# Reading a Helical Minibinder Interface on a Cyclic Nucleotide-Binding Domain

## The surface and the starting design

The surface covered by this binder joins two kinds of ground: one face of a long helix near the target's C-terminal end, and a neighbouring patch of strands, loops and a shorter helix. Much of it is greasy, with polar and charged groups around it. The target is a cyclic nucleotide-binding domain-containing protein from an Acidobacteriota bacterium. The binder is a 65-residue minibinder of three helices.

Target sequence: MQHTITSERLEDRCFRDILLNLVPGLPPAAASSLSCAPELRNYGIGDLIIREGEPSEGIFLLISGIAQTSISKNGLQTKQVSLHQISAPAVLGLAGTMLAQPSTVTISALKAAETAFISRAQFLQVLAQFPQAGLAFSQLIATELAHTYSHLSQLRGSPRMGSASAPAR

Starting binder sequence: DEEEEEETKEKKKKLIEMLKAFIKVFKEFGNPKAVKELQELLDFIEENPHLSEEELRELIARLFY

Predicted structure:
Amino acid sequence: MQHTITSERLEDRCFRDILLNLVPGLPPAAASSLSCAPELRNYGIGDLIIREGEPSEGIFLLISGIAQTSISKNGLQTKQVSLHQISAPAVLGLAGTMLAQPSTVTISALKAAETAFISRAQFLQVLAQFPQAGLAFSQLIATELAHTYSHLSQLRGSPRMGSASAPAR
Amino acid sequence: DEEEEEETKEKKKKLIEMLKAFIKVFKEFGNPKAVKELQELLDFIEENPHLSEEELRELIARLFY
Repeated sequence: MQHTITSERLEDRCFRDILLNLVPGLPPAAASSLSCAPELRNYGIGDLIIREGEPSEGIFLLISGIAQTSISKNGLQTKQVSLHQISAPAVLGLAGTMLAQPSTVTISALKAAETAFISRAQFLQVLAQFPQAGLAFSQLIATELAHTYSHLSQLRGSPRMGSASAPAR
Repeated sequence: DEEEEEETKEKKKKLIEMLKAFIKVFKEFGNPKAVKELQELLDFIEENPHLSEEELRELIARLFY
């Protein structure tokens, strides 16, 4: 008698549930379509998940582990500036996949990482079938933009208080 | 160094181009809040012509991972 709960049945529901939590407004049917028979990709410490300058193959759902972003210094691929750590759960590769653009960052595993990969073709197919999925993923990117802009503004002492050189009108 | 300054200008130009591409995409999805946030960020970048390399790398890494 096998007492093991098969992780693949639970992982299908776990992937869907993770997507629904990470992407507010994602329709459940779109989440189910994206999480159906996911391609599992695992990475050891230091492995590359995404390489700067390569075509965006699709999105990665980071299920466990920690990823590290880095960017080449002054176009020198051998000199990378490490920037941010991304803890699971998270979506990786979303912007490049939505824009059909090469990746602008390198993402490597800082800790051993488990991912579910969704190809660009499958991703775009779901967005075509479920237009609200495209809206939901765009909102996820917009939230990151707002947080980044707000953070930079706070550090620079926004608002701009140069009104001394701009007379009152 | 002029080569580093020119490469910083190219990163800034690429960032502006990608933000404009996002604006087009988000208009197609009907996400006016995202369009507004992107336009505000684009305005910020254009009003601050001397963004540091660190600031540019920070923006790129947070926006395009």

In this document, structures and binding outcomes alike are computed inferences, not laboratory observations.

In the starting model, binder helix 1 laid F22 against target residues A95, L99 and I141, and F29 near M98 and G134. Helix 2 placed F44 on Y149 and R156. Helix 3 set I60 on I71, L59 on T148 and L152, and E55 in a salt bridge with R156. Each trial below altered the template, meaning the best design so far.

## Trial 1: H50->D

With the H50->D variant bound, the target was predicted to associate as readily as with the template, which stayed unchanged. Binder H50, in a loop, had no steady target contact; D50 formed a salt bridge with target R156. Binder E55 already paired with that arginine, so the second acid may have been largely redundant.

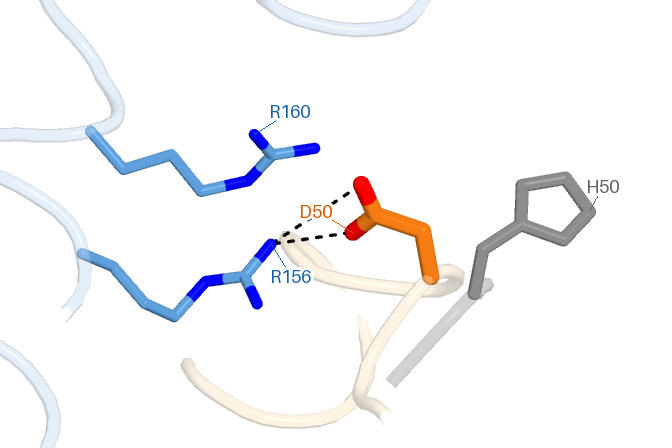
Close-up of H50->D, with the old side chain gray, the new one orange, and target residues R156 and R160 blue. Only one of the repeated predictions is pictured each time, with dashes for its possible hydrogen bonds; the text counts only contacts that most of the models share.

## Trial 2: K12->R + E58->Q

Relative to the template, K12->R + E58->Q was not predicted to alter the association with the target, and neither edit was kept. Residue 12 had no steady contact before or after. On helix 3, E58 had hydrogen-bonded to target H84, whereas Q58 only grazed L83. Binder F44 also lost its packing on R156. The contacts alone do not explain why these losses carried no predicted cost.

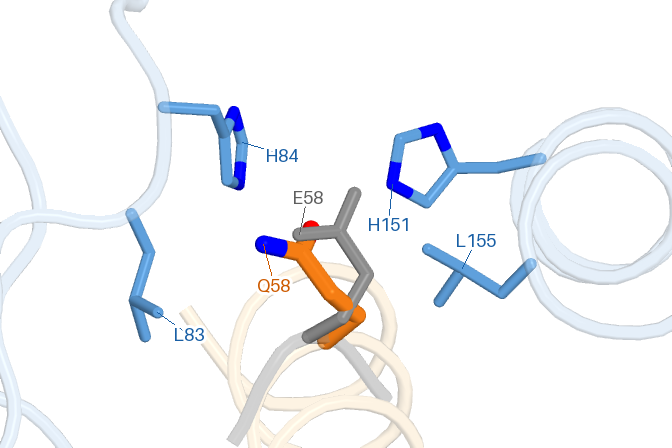
Close-up of E58->Q near target residues L83, H84, H151 and L155.

## Trial 3: N31->D

With N31->D, this binder was predicted to grip the target worse, so N31 stayed in the template. This loop residue had packed on target L135 and hydrogen-bonded to S138. The model could not place D31 with confidence. The edit exchanges a neutral amide for a negative charge, which probably suits this spot less well.

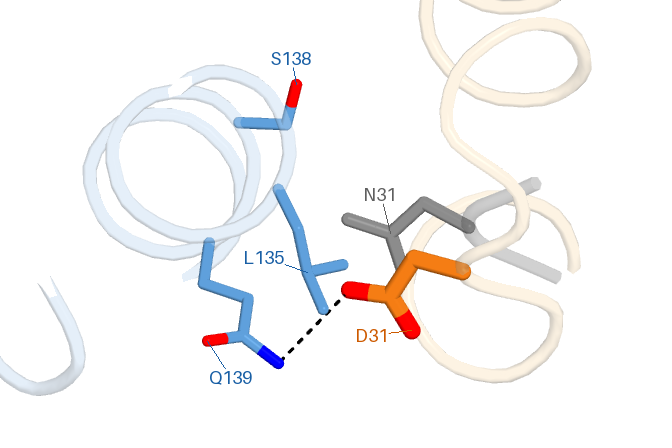
Close-up of N31->D near target residues L135, S138 and Q139.

## Trial 4: E10->R + K14->I

Against the target, the E10->R + K14->I variant was predicted to perform better than the template, and it became the new one. Neither helix 1 residue had held a steady contact. Now R10 lightly met target S72 and I14 lightly met T104. Nearby, binder K11 gained packing on I71 and a hydrogen bond to the backbone of S72, while A21 gained packing on L99. These added contacts may account for the gain, but the two edits cannot be separated.

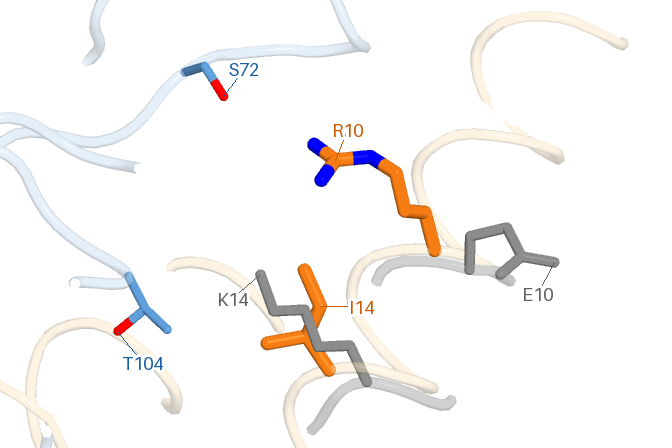
Close-up of E10->R and K14->I near target residues S72 and T104.

## Trial 5: F29->D + R62->E

With the F29->D + R62->E variant bound, the target was predicted to associate far less readily than with the template, which was retained. F29 had packed on target M98 and G134, and R62 on H84. Neither replacement had a confidently modelled position. An acid is a poor substitute for a ring packed against methionine, a likely part of the loss, though R62->E may have contributed too.

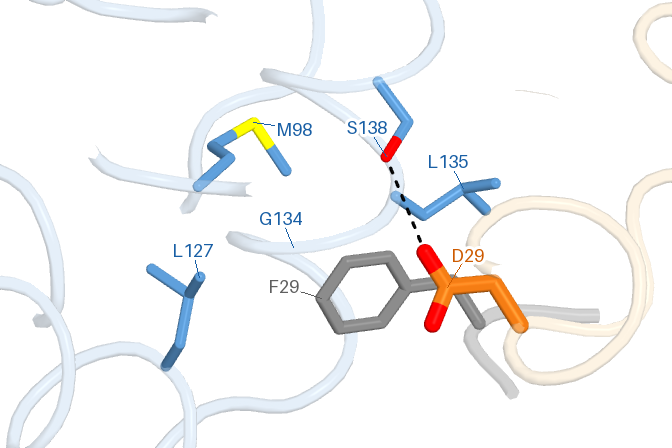
Close-up of F29->D near target residues M98, L127, G134, L135 and S138.

## Trial 6: L38->A

Relative to the template, L38->A was predicted to strengthen the association with the target, and A38 was carried forward. On helix 2, L38 had packed on target L145; the smaller A38 made only slight contact there. Binder F26 now packed on L145 instead. Trimming the side chain may have made room for that ring.

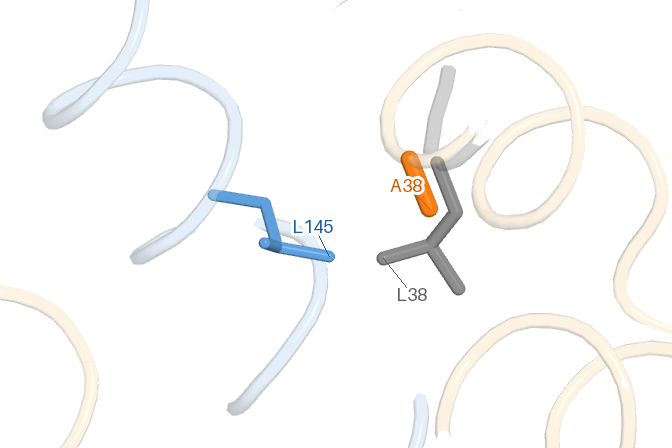
Close-up of L38->A near target residue L145.

## Trial 7: K11->S + K33->F

With K11->S + K33->F, this binder was predicted to grip the target about the same, and the template stood. S11 lost K11's packing on target I71 and its hydrogen bond to the backbone of S72. F33, replacing a lysine without steady contact, lightly met Q139. Elsewhere, binder E37 gained packing on L145 and R57 lost V81. Gains and losses may have roughly offset each other.

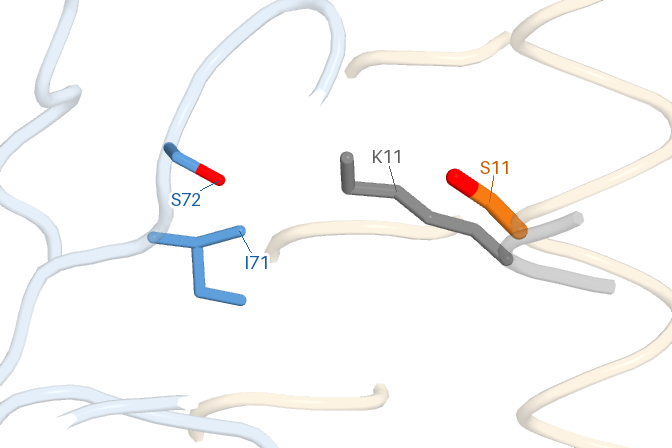
Close-up of K11->S near target residues I71 and S72.

## Trial 8: K33->M + E40->M + I60->V + L63->Y

Against the target, the K33->M + E40->M + I60->V + L63->Y variant was predicted to perform worse than the template, so all four edits were dropped. M33 found no steady contact, while M40 packed on target Y149, which E40 had only brushed. Y63 kept L145 and added packing and a hydrogen bond to T148. V60 kept T104 but lost I71, perhaps because valine is shorter than isoleucine. That loss may matter, but the set does not isolate it.

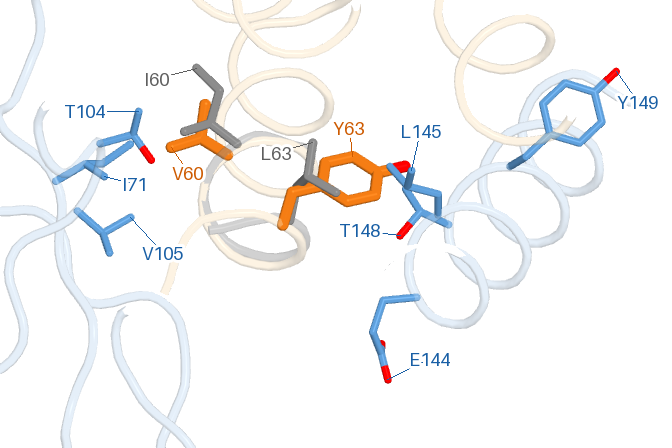
Close-up of I60->V and L63->Y near target residues I71, T104, V105, E144, L145, T148 and Y149.

## Trial 9: E4->K + E55->D

With the E4->K + E55->D variant bound, the target was predicted to associate as readily as with the template, which remained in place. K4 lost a slight contact with target N74. On helix 3, D55 preserved E55's salt bridge with R156. Aspartate is shorter but carries the same charge, which may be why the exchange was tolerated.

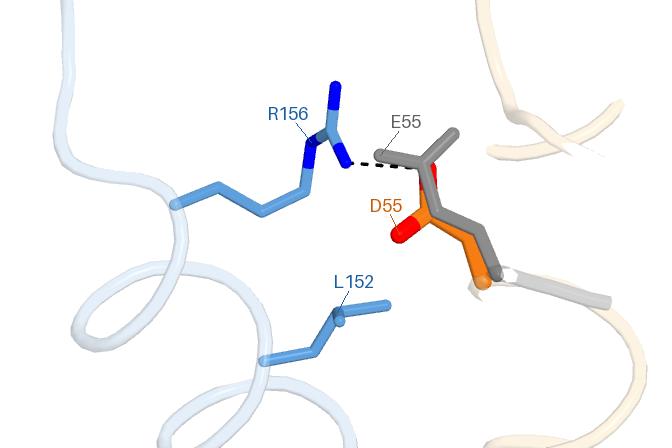
Close-up of E55->D near target residues L152 and R156.

## Trial 10: F29->Y + F64->L

Relative to the template, F29->Y + F64->L was predicted to weaken the association with the target, and neither edit was adopted. Y29 still packed on target M98 and G134 and added L127. L64 kept T104 but lost A95. Loss of the phenylalanine ring at position 64 may have contributed, although the contacts do not settle which edit was responsible.

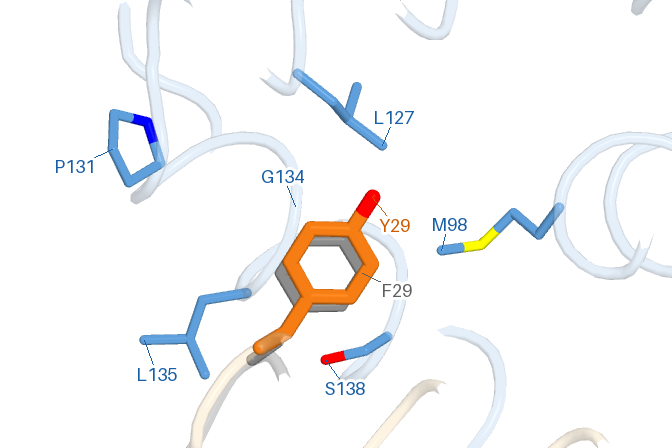
Close-up of F29->Y near target residues M98, L127, P131, G134, L135 and S138.

## Trial 11: F29->N

With F29->N, this binder was predicted to grip the target about the same, and F29 stayed in the template. N29 gave up packing on target M98 and G134, but packed on L135 and S138 and hydrogen-bonded to the backbone of L135. The new polar contact may have compensated for the lost ring.

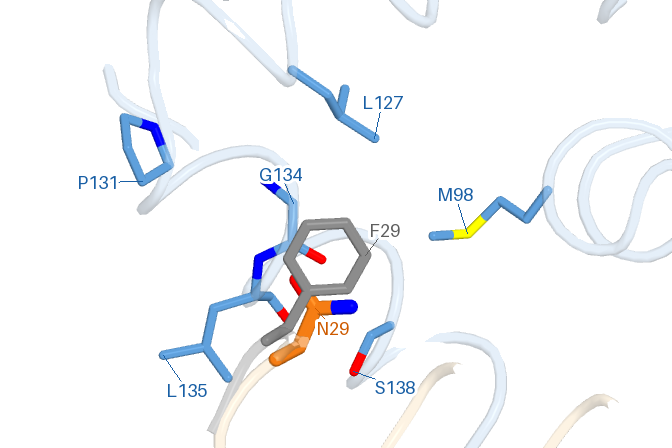
Close-up of F29->N near target residues M98, L127, P131, G134, L135 and S138.

## Trial 12: M18->Q + F44->Y + R62->E + Y65->F

Against the target, the M18->Q + F44->Y + R62->E + Y65->F variant was predicted to perform worse than the template, which was kept. Q18 packed on target T104 but lost L99 and Q101. Y44 kept Y149 and L152 and hydrogen-bonded to R156. E62 kept T148 but lost H84 and H151, while F65 preserved Y65's contacts. The lost contacts at 18 and 62 are plausible causes, but they cannot be told apart.

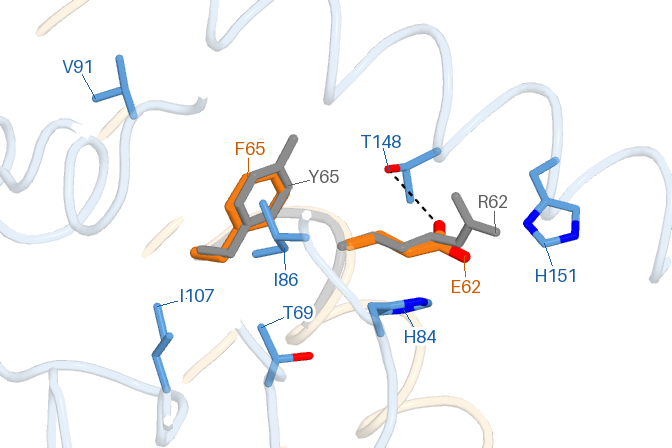
Close-up of R62->E and Y65->F near target residues T69, H84, I86, V91, I107, T148 and H151.

## Trial 13: I60->T

With the I60->T variant bound, the target was predicted to associate less readily than with the template, so I60 was retained. I60 had packed on target I71 and T104; T60 lightly met T104 and V105 and lost I71. Threonine is smaller and more polar, so it probably fills this greasy site less well.

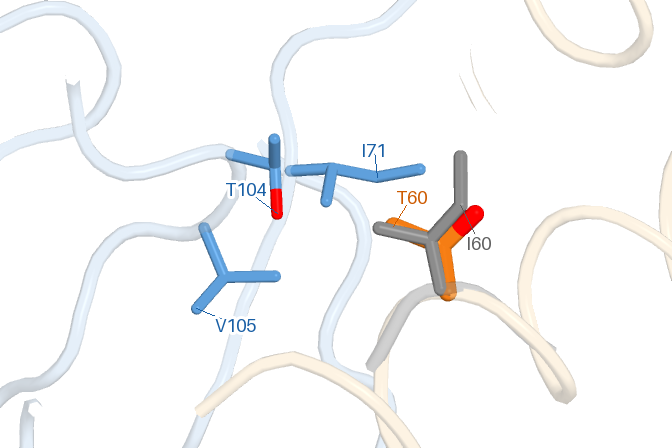
Close-up of I60->T near target residues I71, T104 and V105.

## Trial 14: F29->I + L59->I

Relative to the template, F29->I + L59->I was predicted to strengthen the association with the target, and both edits were carried forward. I29 kept packing on target G134, lost M98 and gained L135. I59 held the same partners as L59, T148 and L152. A compact greasy side chain may suit position 29, but L59->I could share the credit.

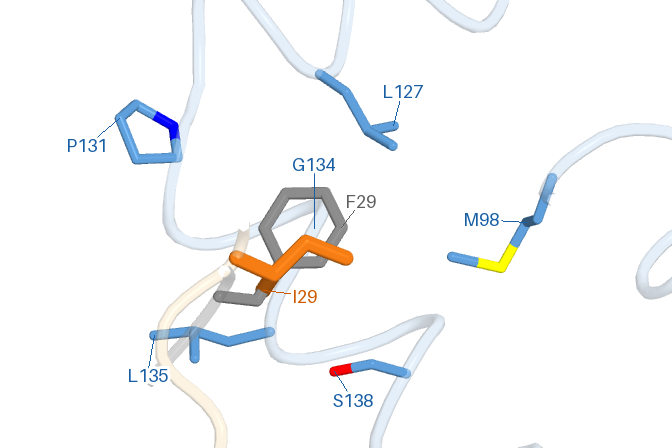
Close-up of F29->I near target residues M98, L127, P131, G134, L135 and S138.

## Trial 15: E40->W + F44->Y

With E40->W + F44->Y, this binder was predicted to grip the target about the same, and the template was unchanged. W40 touched target Y149 as lightly as E40 had. Y44 kept Y149 and L152 but lost R156. The larger ring at 40 brought no fuller contact, which fits the flat outcome.

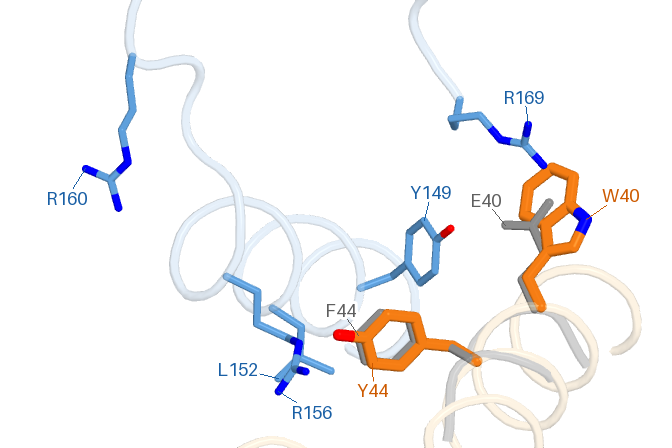
Close-up of E40->W and F44->Y near target residues Y149, L152, R156, R160 and R169.

## Trial 16: K33->Y + E40->R + L63->I + Y65->A

Against the target, the K33->Y + E40->R + L63->I + Y65->A variant was predicted to perform better than the template, and all four edits were adopted. Y33 packed on target Q139 and A142, and R40 packed on Y149. I63 kept L145 but lost E144. A65 lost I86 yet retained the backbone-to-backbone hydrogen bond with G93. The fuller helix 2 contacts may have outweighed the losses, but no single edit can claim the gain.

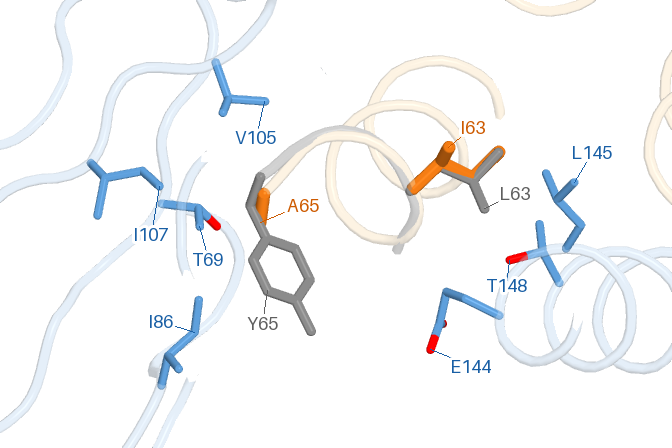
Close-up of L63->I and Y65->A near target residues T69, I86, V105, I107, E144, L145 and T148.

## The overall best design

The variant from Trial 16 was the overall best, predicted to bind far better than the starting design. It combines E10->R, K14->I, F29->I, K33->Y, L38->A, E40->R, L59->I, L63->I and Y65->A.

Final binder sequence: DEEEEEETKRKKKILIEMLKAFIKVFKEIGNPYAVKEAQRLLDFIEENPHLSEEELREIIARIFA

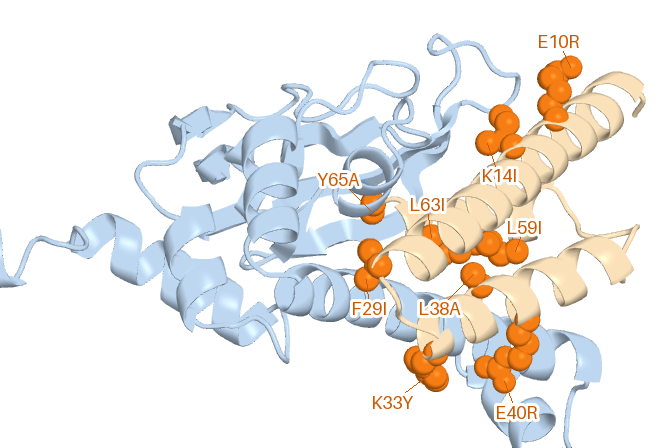
The whole final complex, with the target pale blue, the binder pale orange, and side chains that differ from the start shown as orange spheres.

## What this target wants from a binder

The predictions favor a greasy core edged with selected polar contacts. On helix 1, M18, F22 and I29 meet target residues including A95, L99, G134 and L135. On helix 3, I59, I60, I63 and F64 cover T148, L152, I71, T104, L145 and A95. Position 60 gives the clearest lesson: isoleucine was favored over threonine when tested alone. Position 29 tolerated asparagine, and isoleucine appeared in a favored pair; aspartate appeared in a strongly disfavored one.

Helix 2 seems to want a small residue at 38, where alanine alone brought a predicted gain. Tyrosine at 33 and arginine at 40 add contacts with Q139, A142 and Y149, though their benefit was seen only in combination. F44 supplies an aromatic face to Y149 and L152.

Among polar positions, N31 should stay neutral, since aspartate alone was disfavored. An acid at 55 suits R156, and either length was tolerated. R62 forms a salt bridge with E144 in the final model; glutamate there appeared only in disfavored combinations, so caution is sensible but the cause is unproven. At 65, the backbone link to G93 survived every side chain tried.

The predictions therefore advise against an acid at 31 or a small polar residue at 60, and, less certainly, against an acid at 29 or 62. They also suggest that an extra contact is not enough by itself: the added salt bridge at 50 brought no predicted gain.